Interviewer: The target is the Death on curing protein from Bacillaceae, possibly just one domain of it: MEYITIREVILFNSYLISTYSPKEQKGVKDESLLDSAINRPKQTPTLYDKCTALYHALIKNHAFHNANKRTALMSLIRMLDINGYEFMASQEDAENMTVEIADIKPEDIDTEQLMKDIADWIEKNSSKKE

The starting design is an 82-residue minibinder: SIIETLKFLLSFMPPSKRAFAKEFIKVLKEISGEESDEEAVEKALAKIFEANKKNGKSKKDPFKFQIYIARIISILASLPKD

Predicted complex (target, then binder):
Amino acid sequence: MEYITIREVILFNSYLISTYSPKEQKGVKDESLLDSAINRPKQTPTLYDKCTALYHALIKNHAFHNANKRTALMSLIRMLDINGYEFMASQEDAENMTVEIADIKPEDIDTEQLMKDIADWIEKNSSKKE
Amino acid sequence: SIIETLKFLLSFMPPSKRAFAKEFIKVLKEISGEESDEEAVEKALAKIFEANKKNGKSKKDPFKFQIYIARIISILASLPKD
Repeated sequence: MEYITIREVILFNSYLISTYSPKEQKGVKDESLLDSAINRPKQTPTLYDKCTALYHALIKNHAFHNANKRTALMSLIRMLDINGYEFMASQEDAENMTVEIADIKPEDIDTEQLMKDIADWIEKNSSKKE
Repeated sequence: SIIETLKFLLSFMPPSKRAFAKEFIKVLKEISGEESDEEAVEKALAKIFEANKKNGKSKKDPFKFQIYIARIISILASLPKD
């Protein structure tokens, strides 16, 4: 089991700001929230649960000044890749899922069901590489 | 140097992906100068993304281009800072 590193995610954020929103402030807003998001996958049992934990935490924790959604998606795809899986979702589907997660209010959610739904979506859209 | 390290690691890419590796190294050399290696790589990747966007290459393989970028960034993240 291979994990994405905090340095990788910081560099993803920097690249995504430079590419998609170069006028926005890049970089870490809260190091504790970023550290929490990066380490959360280690507390879960399966690849898809680990990817879900990383993806969800990077969206919701807001550890970066900007591009938290794009950083989360790029990190998800890379975590699948380093563990031998290709992510097959359409760009529109992945963007819609990311926005949907970001917009969910804490008071409106069964968190266990949400994490299960995300994991199922990731698994459905993942294919083992040869 | 970071450029030589990247050239070595990218030479292991399949032939179908070597055009990307060549373009990336070319752009990286053009950005040369006073910037940190991380800033130079970041700018080079951004320039190549804009070129690929204009050519419509992201339409058929929406995440394939982004995964190559992620792999290059992972390589950069694994190198010691100088």

Where do they meet?

Designer: On a mostly helical face of the target. Binder helix 3 runs past target L11, S14, Y15, S18, T19 and Y20. Helix 4 stretches from target F87 and Q91, across M74, I77 and F12, to R7 and E8. Nothing here is measured in a lab: structures and outcomes alike are computed. Each variant is compared with the reference, the best design so far.

Interviewer: What does F63E+Q66E do to the starting design?

Designer: It is predicted to bind far worse, with no reliable pose. Binder F63 in helix 4 normally lies against a largely nonpolar target patch including L73, I77 and F87, and Q66 rests on target M74. Burying carboxylates there is probably costly, though the two edits can't be separated.

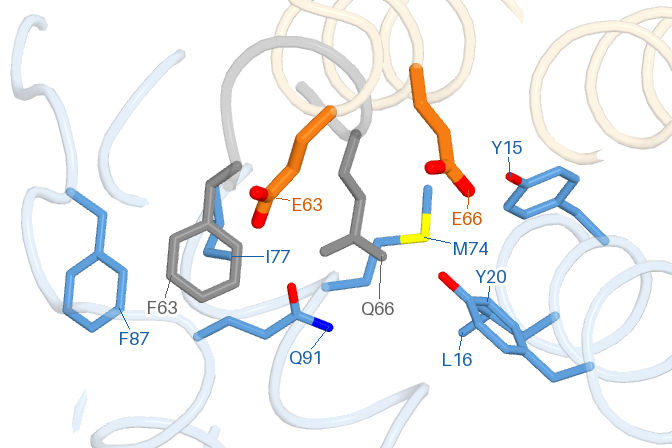
F63E+Q66E laid onto the reference pose near target M74, I77 and F87, with old side chains gray, new ones orange and target residues blue. Dashes in these pictures mark polar contacts in a single prediction; the text follows the consensus of the predictions, so the two can differ.

Interviewer: And F63I?

Designer: Predicted binding is about the same. Isoleucine keeps target I77, F87 and Q91 but no longer reaches L73, S90 or A94, and nearby packing shifts. A smaller hydrophobic side chain apparently suffices. The reference keeps F63.

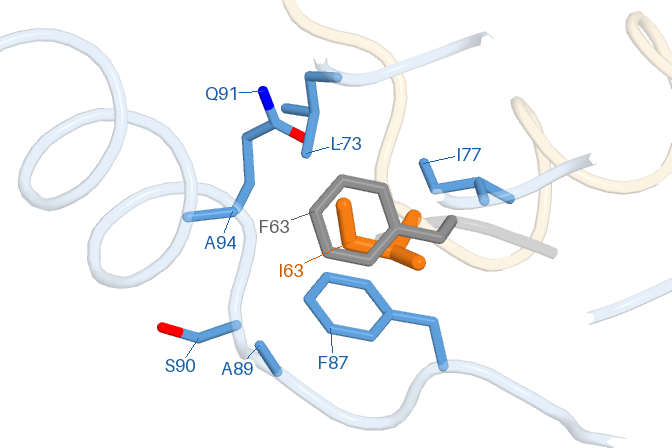
F63I beside target I77, F87 and Q91.

Interviewer: How about Q66K?

Designer: That variant is predicted to bind worse, and its placement is uncertain. Neutral glutamine packs on target M74, and a charge may sit less comfortably there, but I have no trustworthy new contacts to check that against.

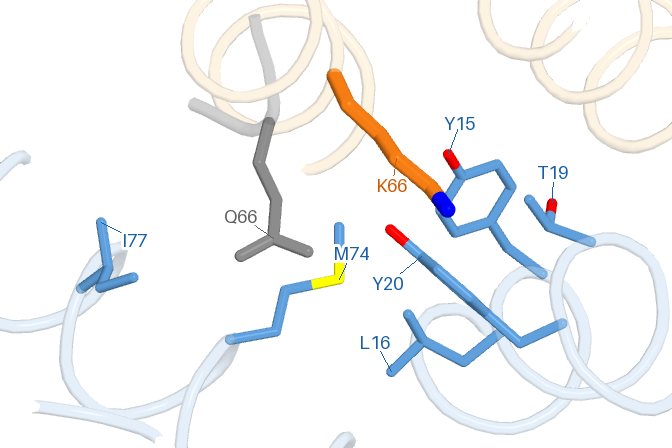
Q66K laid onto the reference pose near target Y20 and M74.

Interviewer: What happens with A46V?

Designer: It is predicted to bind far better and becomes the reference. Alanine in binder helix 3 only grazes target Y15, S18 and T19, whereas valine packs against Y15 and S18. Its two extra methyl groups plausibly fill a gap beside the tyrosine ring.

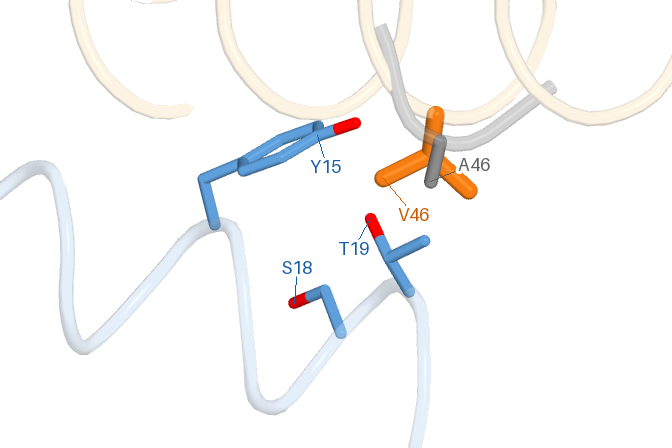
A46V beside target Y15, S18 and T19.

Interviewer: And Q66K with V46 in place?

Designer: Now predicted binding is essentially unchanged, so Q66 stays. Lysine only brushes target Y20, M74 and Q91, while binder I69 picks up M74. Perhaps the improved helix 3 packing lets the interface absorb the edit.

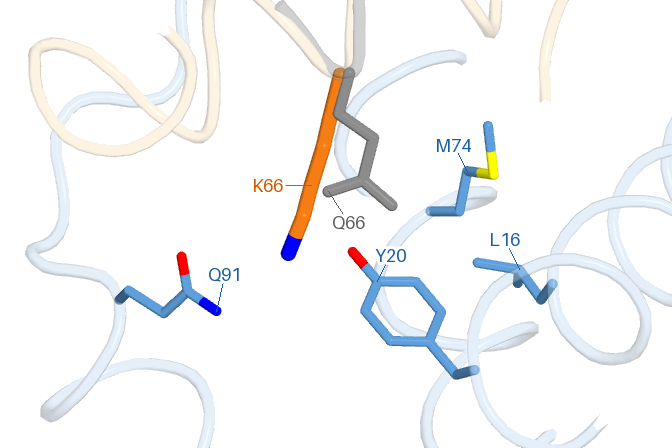
Q66K near target Y20, M74 and Q91.

Interviewer: What about K81E, in the binder's tail?

Designer: The variant is predicted to bind far worse. Lysine packs on target R7, and glutamate keeps that contact while adding a salt bridge, which looks attractive. But binder E42 loses its hydrogen bond to the backbone of target Y15, and V46 loses its packing on Y15. Those distant losses may outweigh an ion pair at the edge.

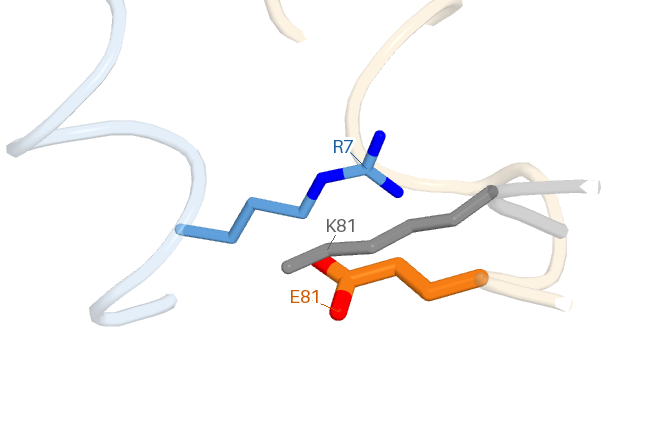
K81E beside target R7.

Interviewer: How does Q66I fare?

Designer: It is predicted to bind far worse, and no dependable pose emerges. Isoleucine might seem a natural partner for target M74, but it branches close to the backbone and may fit poorly where flexible glutamine lies.

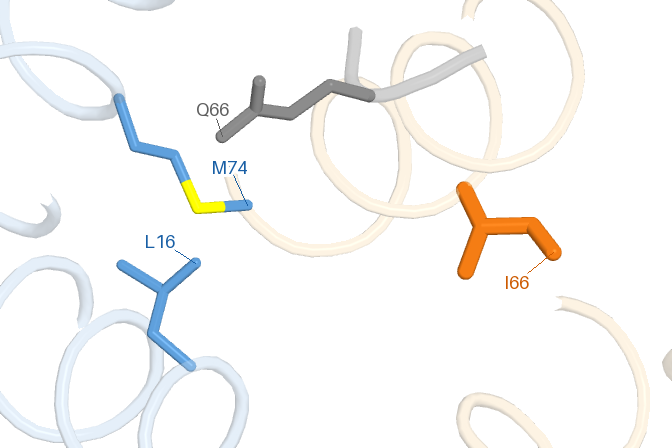
Q66I laid onto the reference pose near target L16 and M74.

Interviewer: What comes of I67T+K81P?

Designer: This pair is predicted to bind far worse. Binder I67 in helix 4 packs on target I77, R78 and D81, but the smaller, polar threonine only skims I77 and D81. Proline hardly reaches target R7, and binder E42 and V46 lose the same Y15 contacts as with K81E. Either edit could be responsible.

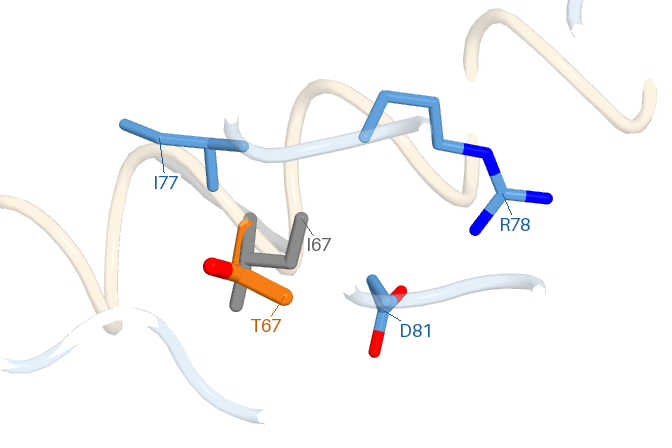
I67T beside target I77, R78 and D81.

Interviewer: And E42Q+I67L?

Designer: It is predicted to bind worse. Binder E42 in helix 3 hydrogen-bonds to target S14, S18 and the Y15 backbone, and forms a salt bridge with K26. Neutral glutamine gives those up, bonding to the L11 backbone and still packing on Y15. Leucine keeps target I77 and D81 but loses R78. I suspect the broken polar network, though neither edit is isolated.

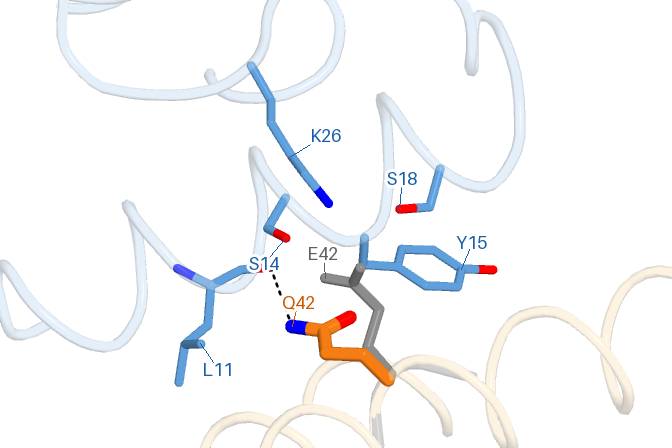
E42Q among target L11, S14, Y15, S18 and K26.

Interviewer: What does E38M+I73D do?

Designer: The variant is predicted to bind far worse and has no credible pose. Methionine can't replace the salt bridge from binder E38 to target R7. Aspartate puts a charge where I73, in helix 4, nestles against target L11, F12 and Y15. Both could hurt.

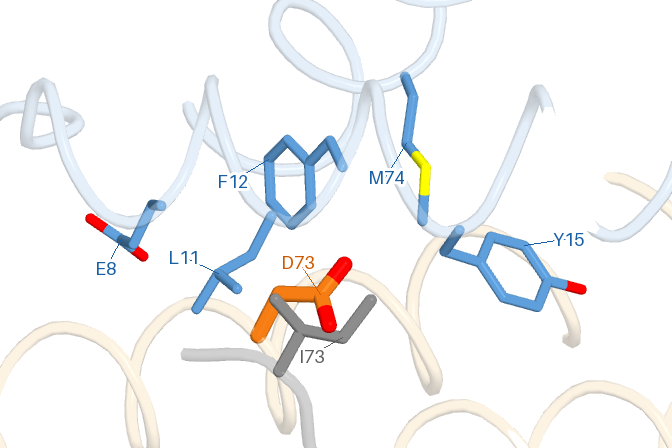
I73D laid onto the reference pose near target L11, F12 and Y15.

Interviewer: How about F49L?

Designer: That one is predicted to bind far worse. The ring of binder F49 in helix 3 lies on target T19 and Y20, while leucine makes no lasting contact. The interface also shifts: binder E38 loses its salt bridge to target R7, E42 lets go of target S14, and binder F8 and F12 come into contact. The ring's reach seems to help hold helix 3 in place.

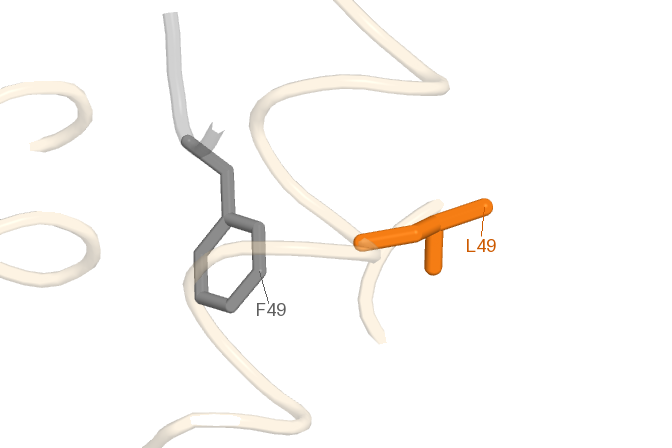
F49L with the old binder laid onto the new pose, and no target residue close enough to draw.

Interviewer: What about A70I+K81D?

Designer: It is predicted to bind far worse, without a trustworthy pose. Binder A70 in helix 4 sits against target F12 and R78, where isoleucine may be too bulky. Aspartate also reverses the charge beside target R7, as K81E does, so I can't blame size alone.

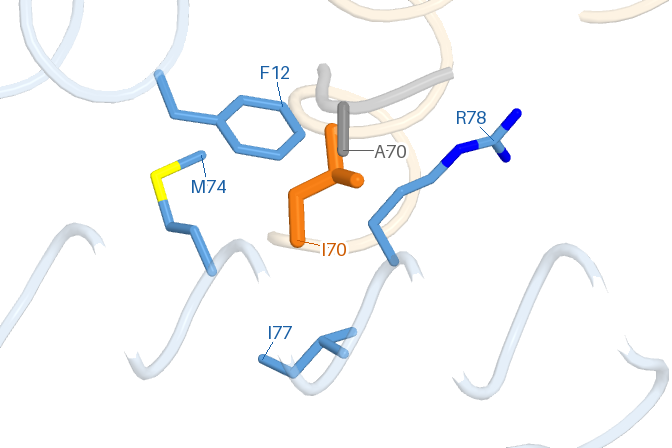
A70I near target F12, M74, I77 and R78.

Interviewer: And A77I?

Designer: This variant is predicted to bind far worse, and its pose is unresolved. Binder A77, late in helix 4, packs on target R7 and E8 and hydrogen-bonds to R7 through its backbone. A larger side chain probably blocks that close approach.

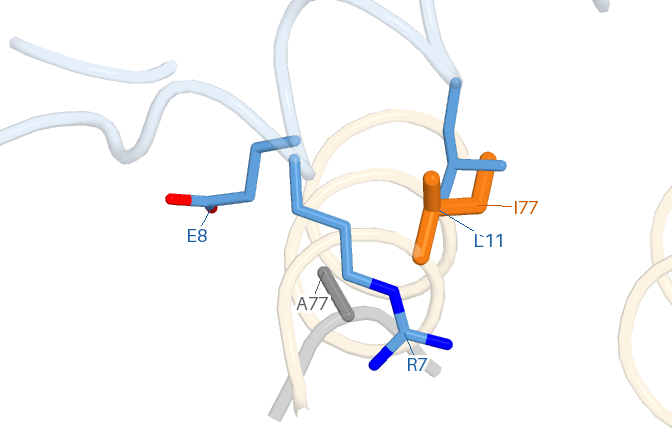
A77I laid onto the reference pose near target R7, E8 and L11.

Interviewer: What happens with E35L+F63I?

Designer: It is predicted to bind better and becomes the reference, with V46 retained. Binder position 35, in a loop, has no steady target contact before or after. I63 again packs on target I77, F87 and Q91. Binder I69 and A70 gain target M74, I67 loses R78 and D81, and binder D61 no longer sits near the like-charged target E86. F63I alone makes little difference in the starting design, so the gain may come from E35L or the combination. The contacts don't settle it.

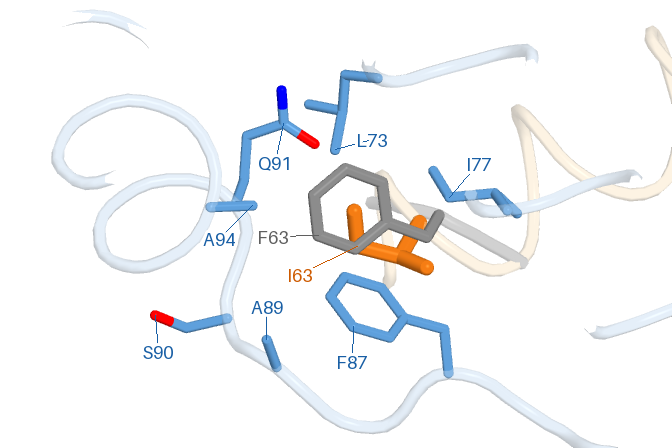
F63I beside target I77, F87 and Q91.

Interviewer: How does Q66K+K81E fare on that reference?

Designer: The pair is predicted to bind far worse, with no convincing pose. It alters the binder's contacts with both target M74 and R7. Each edit has been unfavorable alone in at least one earlier design, so both may contribute.

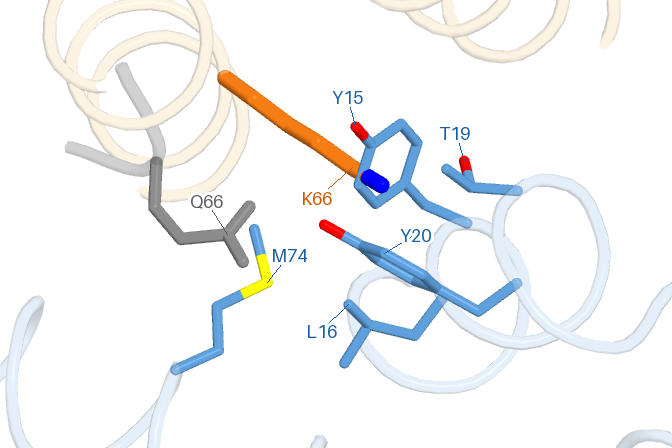
Q66K laid onto the reference pose near target Y20 and M74.

Interviewer: What about S32K+K59G?

Designer: Predicted binding stays about level. Both positions lie in binder loops, and neither old nor new residues touch the target consistently, which probably explains the indifference. The reference stands.

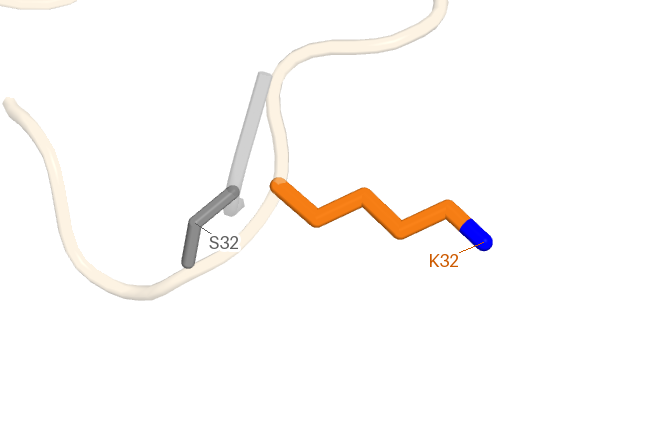
S32K, with no target residue close enough to draw.

Interviewer: And K81E alone in this design?

Designer: It is predicted to bind worse, though by less than before. Glutamate again packs on target R7 and forms the salt bridge, but this time the Y15 contacts survive. Their loss therefore can't be the whole story, and the contacts leave this penalty unexplained.

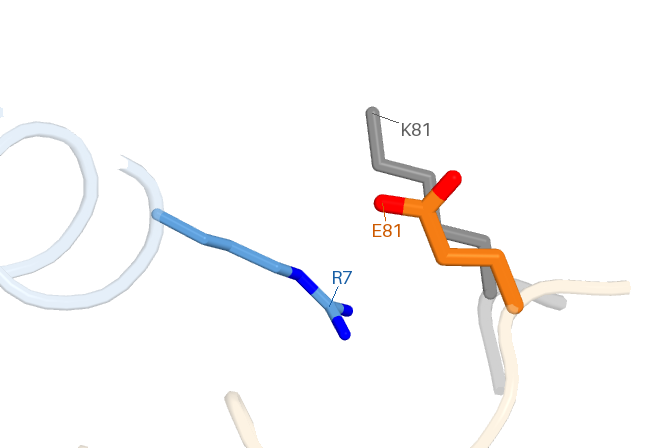
K81E next to target R7.

Interviewer: What does R71K+L76Q do?

Designer: That variant is predicted to bind far worse and can't be placed with confidence. In helix 4, binder R71 forms a salt bridge with target D81, despite the positive R78 and K129 nearby, and L76 packs on target L11. Lysine keeps the charge but changes the geometry, while glutamine makes a hydrophobic contact polar. Either might matter.

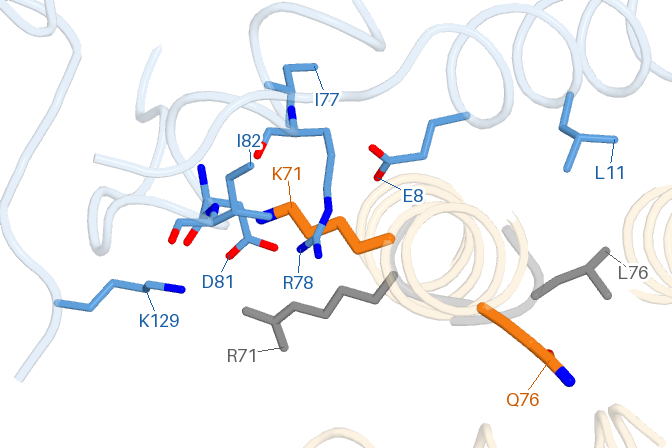
R71K+L76Q laid onto the reference pose near target L11, R78, D81 and K129.

Interviewer: How about P62E+S78T?

Designer: There is no appreciable change in predicted binding, so neither edit is kept. In helix 4, glutamate preserves proline's packing on target Q91 and adds a hydrogen bond to target Y20, as binder Q66 now does too. Threonine just grazes target R7, where serine has no steady contact. The new bonds may merely replace bonds to water.

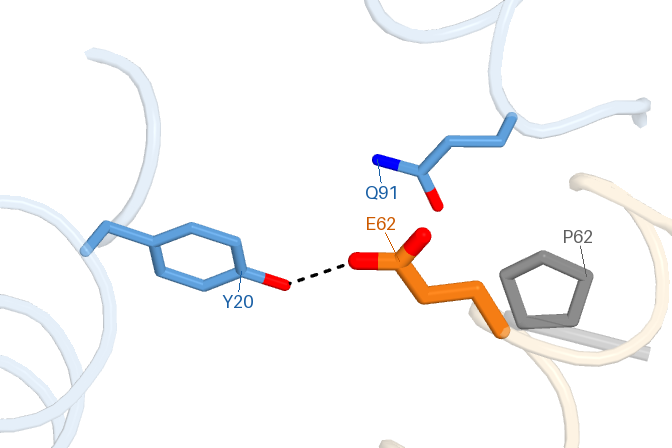
P62E beside target Y20 and Q91.

Interviewer: Which design is best overall?

Designer: The one carrying E35L+A46V+F63I. It is predicted to bind far better than the start, with a confidently modelled interface: SIIETLKFLLSFMPPSKRAFAKEFIKVLKEISGELSDEEAVEKALVKIFEANKKNGKSKKDPIKFQIYIARIISILASLPKD

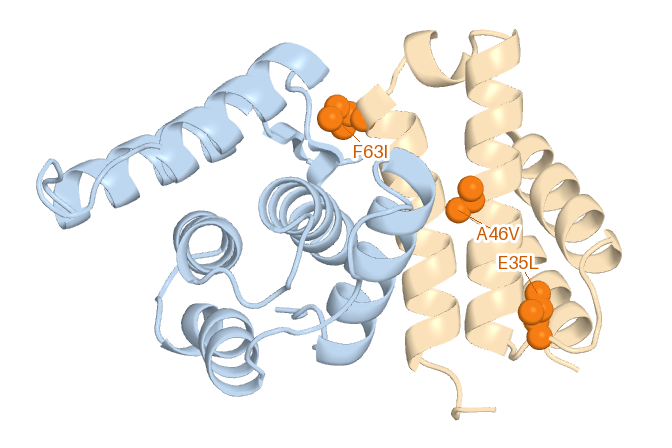
The final complex, with the target pale blue, the binder pale orange and side chains that differ from the start as orange spheres.

Interviewer: So what does this target want from a binder?

Designer: The predictions favor well-fitted hydrophobic packing from two helices. On binder helix 3, that means valine at 46 against target Y15 and S18, the clearest single gain, and phenylalanine at 49 reaching T19 and Y20. On helix 4, they favor isoleucine or phenylalanine at 63 against target I77 and F87, glutamine at 66 beside M74, and a small residue at 77 next to R7.

Evidence from paired edits is less certain, but it supports keeping binder I67, I73 and L76 hydrophobic and A70 small. It also supports the charged partners: binder E38 with target R7, E42 with K26 and the nearby serines, and R71 with D81.

The predictions argue against charges on the nonpolar patches, extra bulk at 77, isoleucine at 66, shrinking F49, and replacing binder K81 with glutamate. An added salt bridge or hydrogen bond at the rim does not by itself improve predicted binding.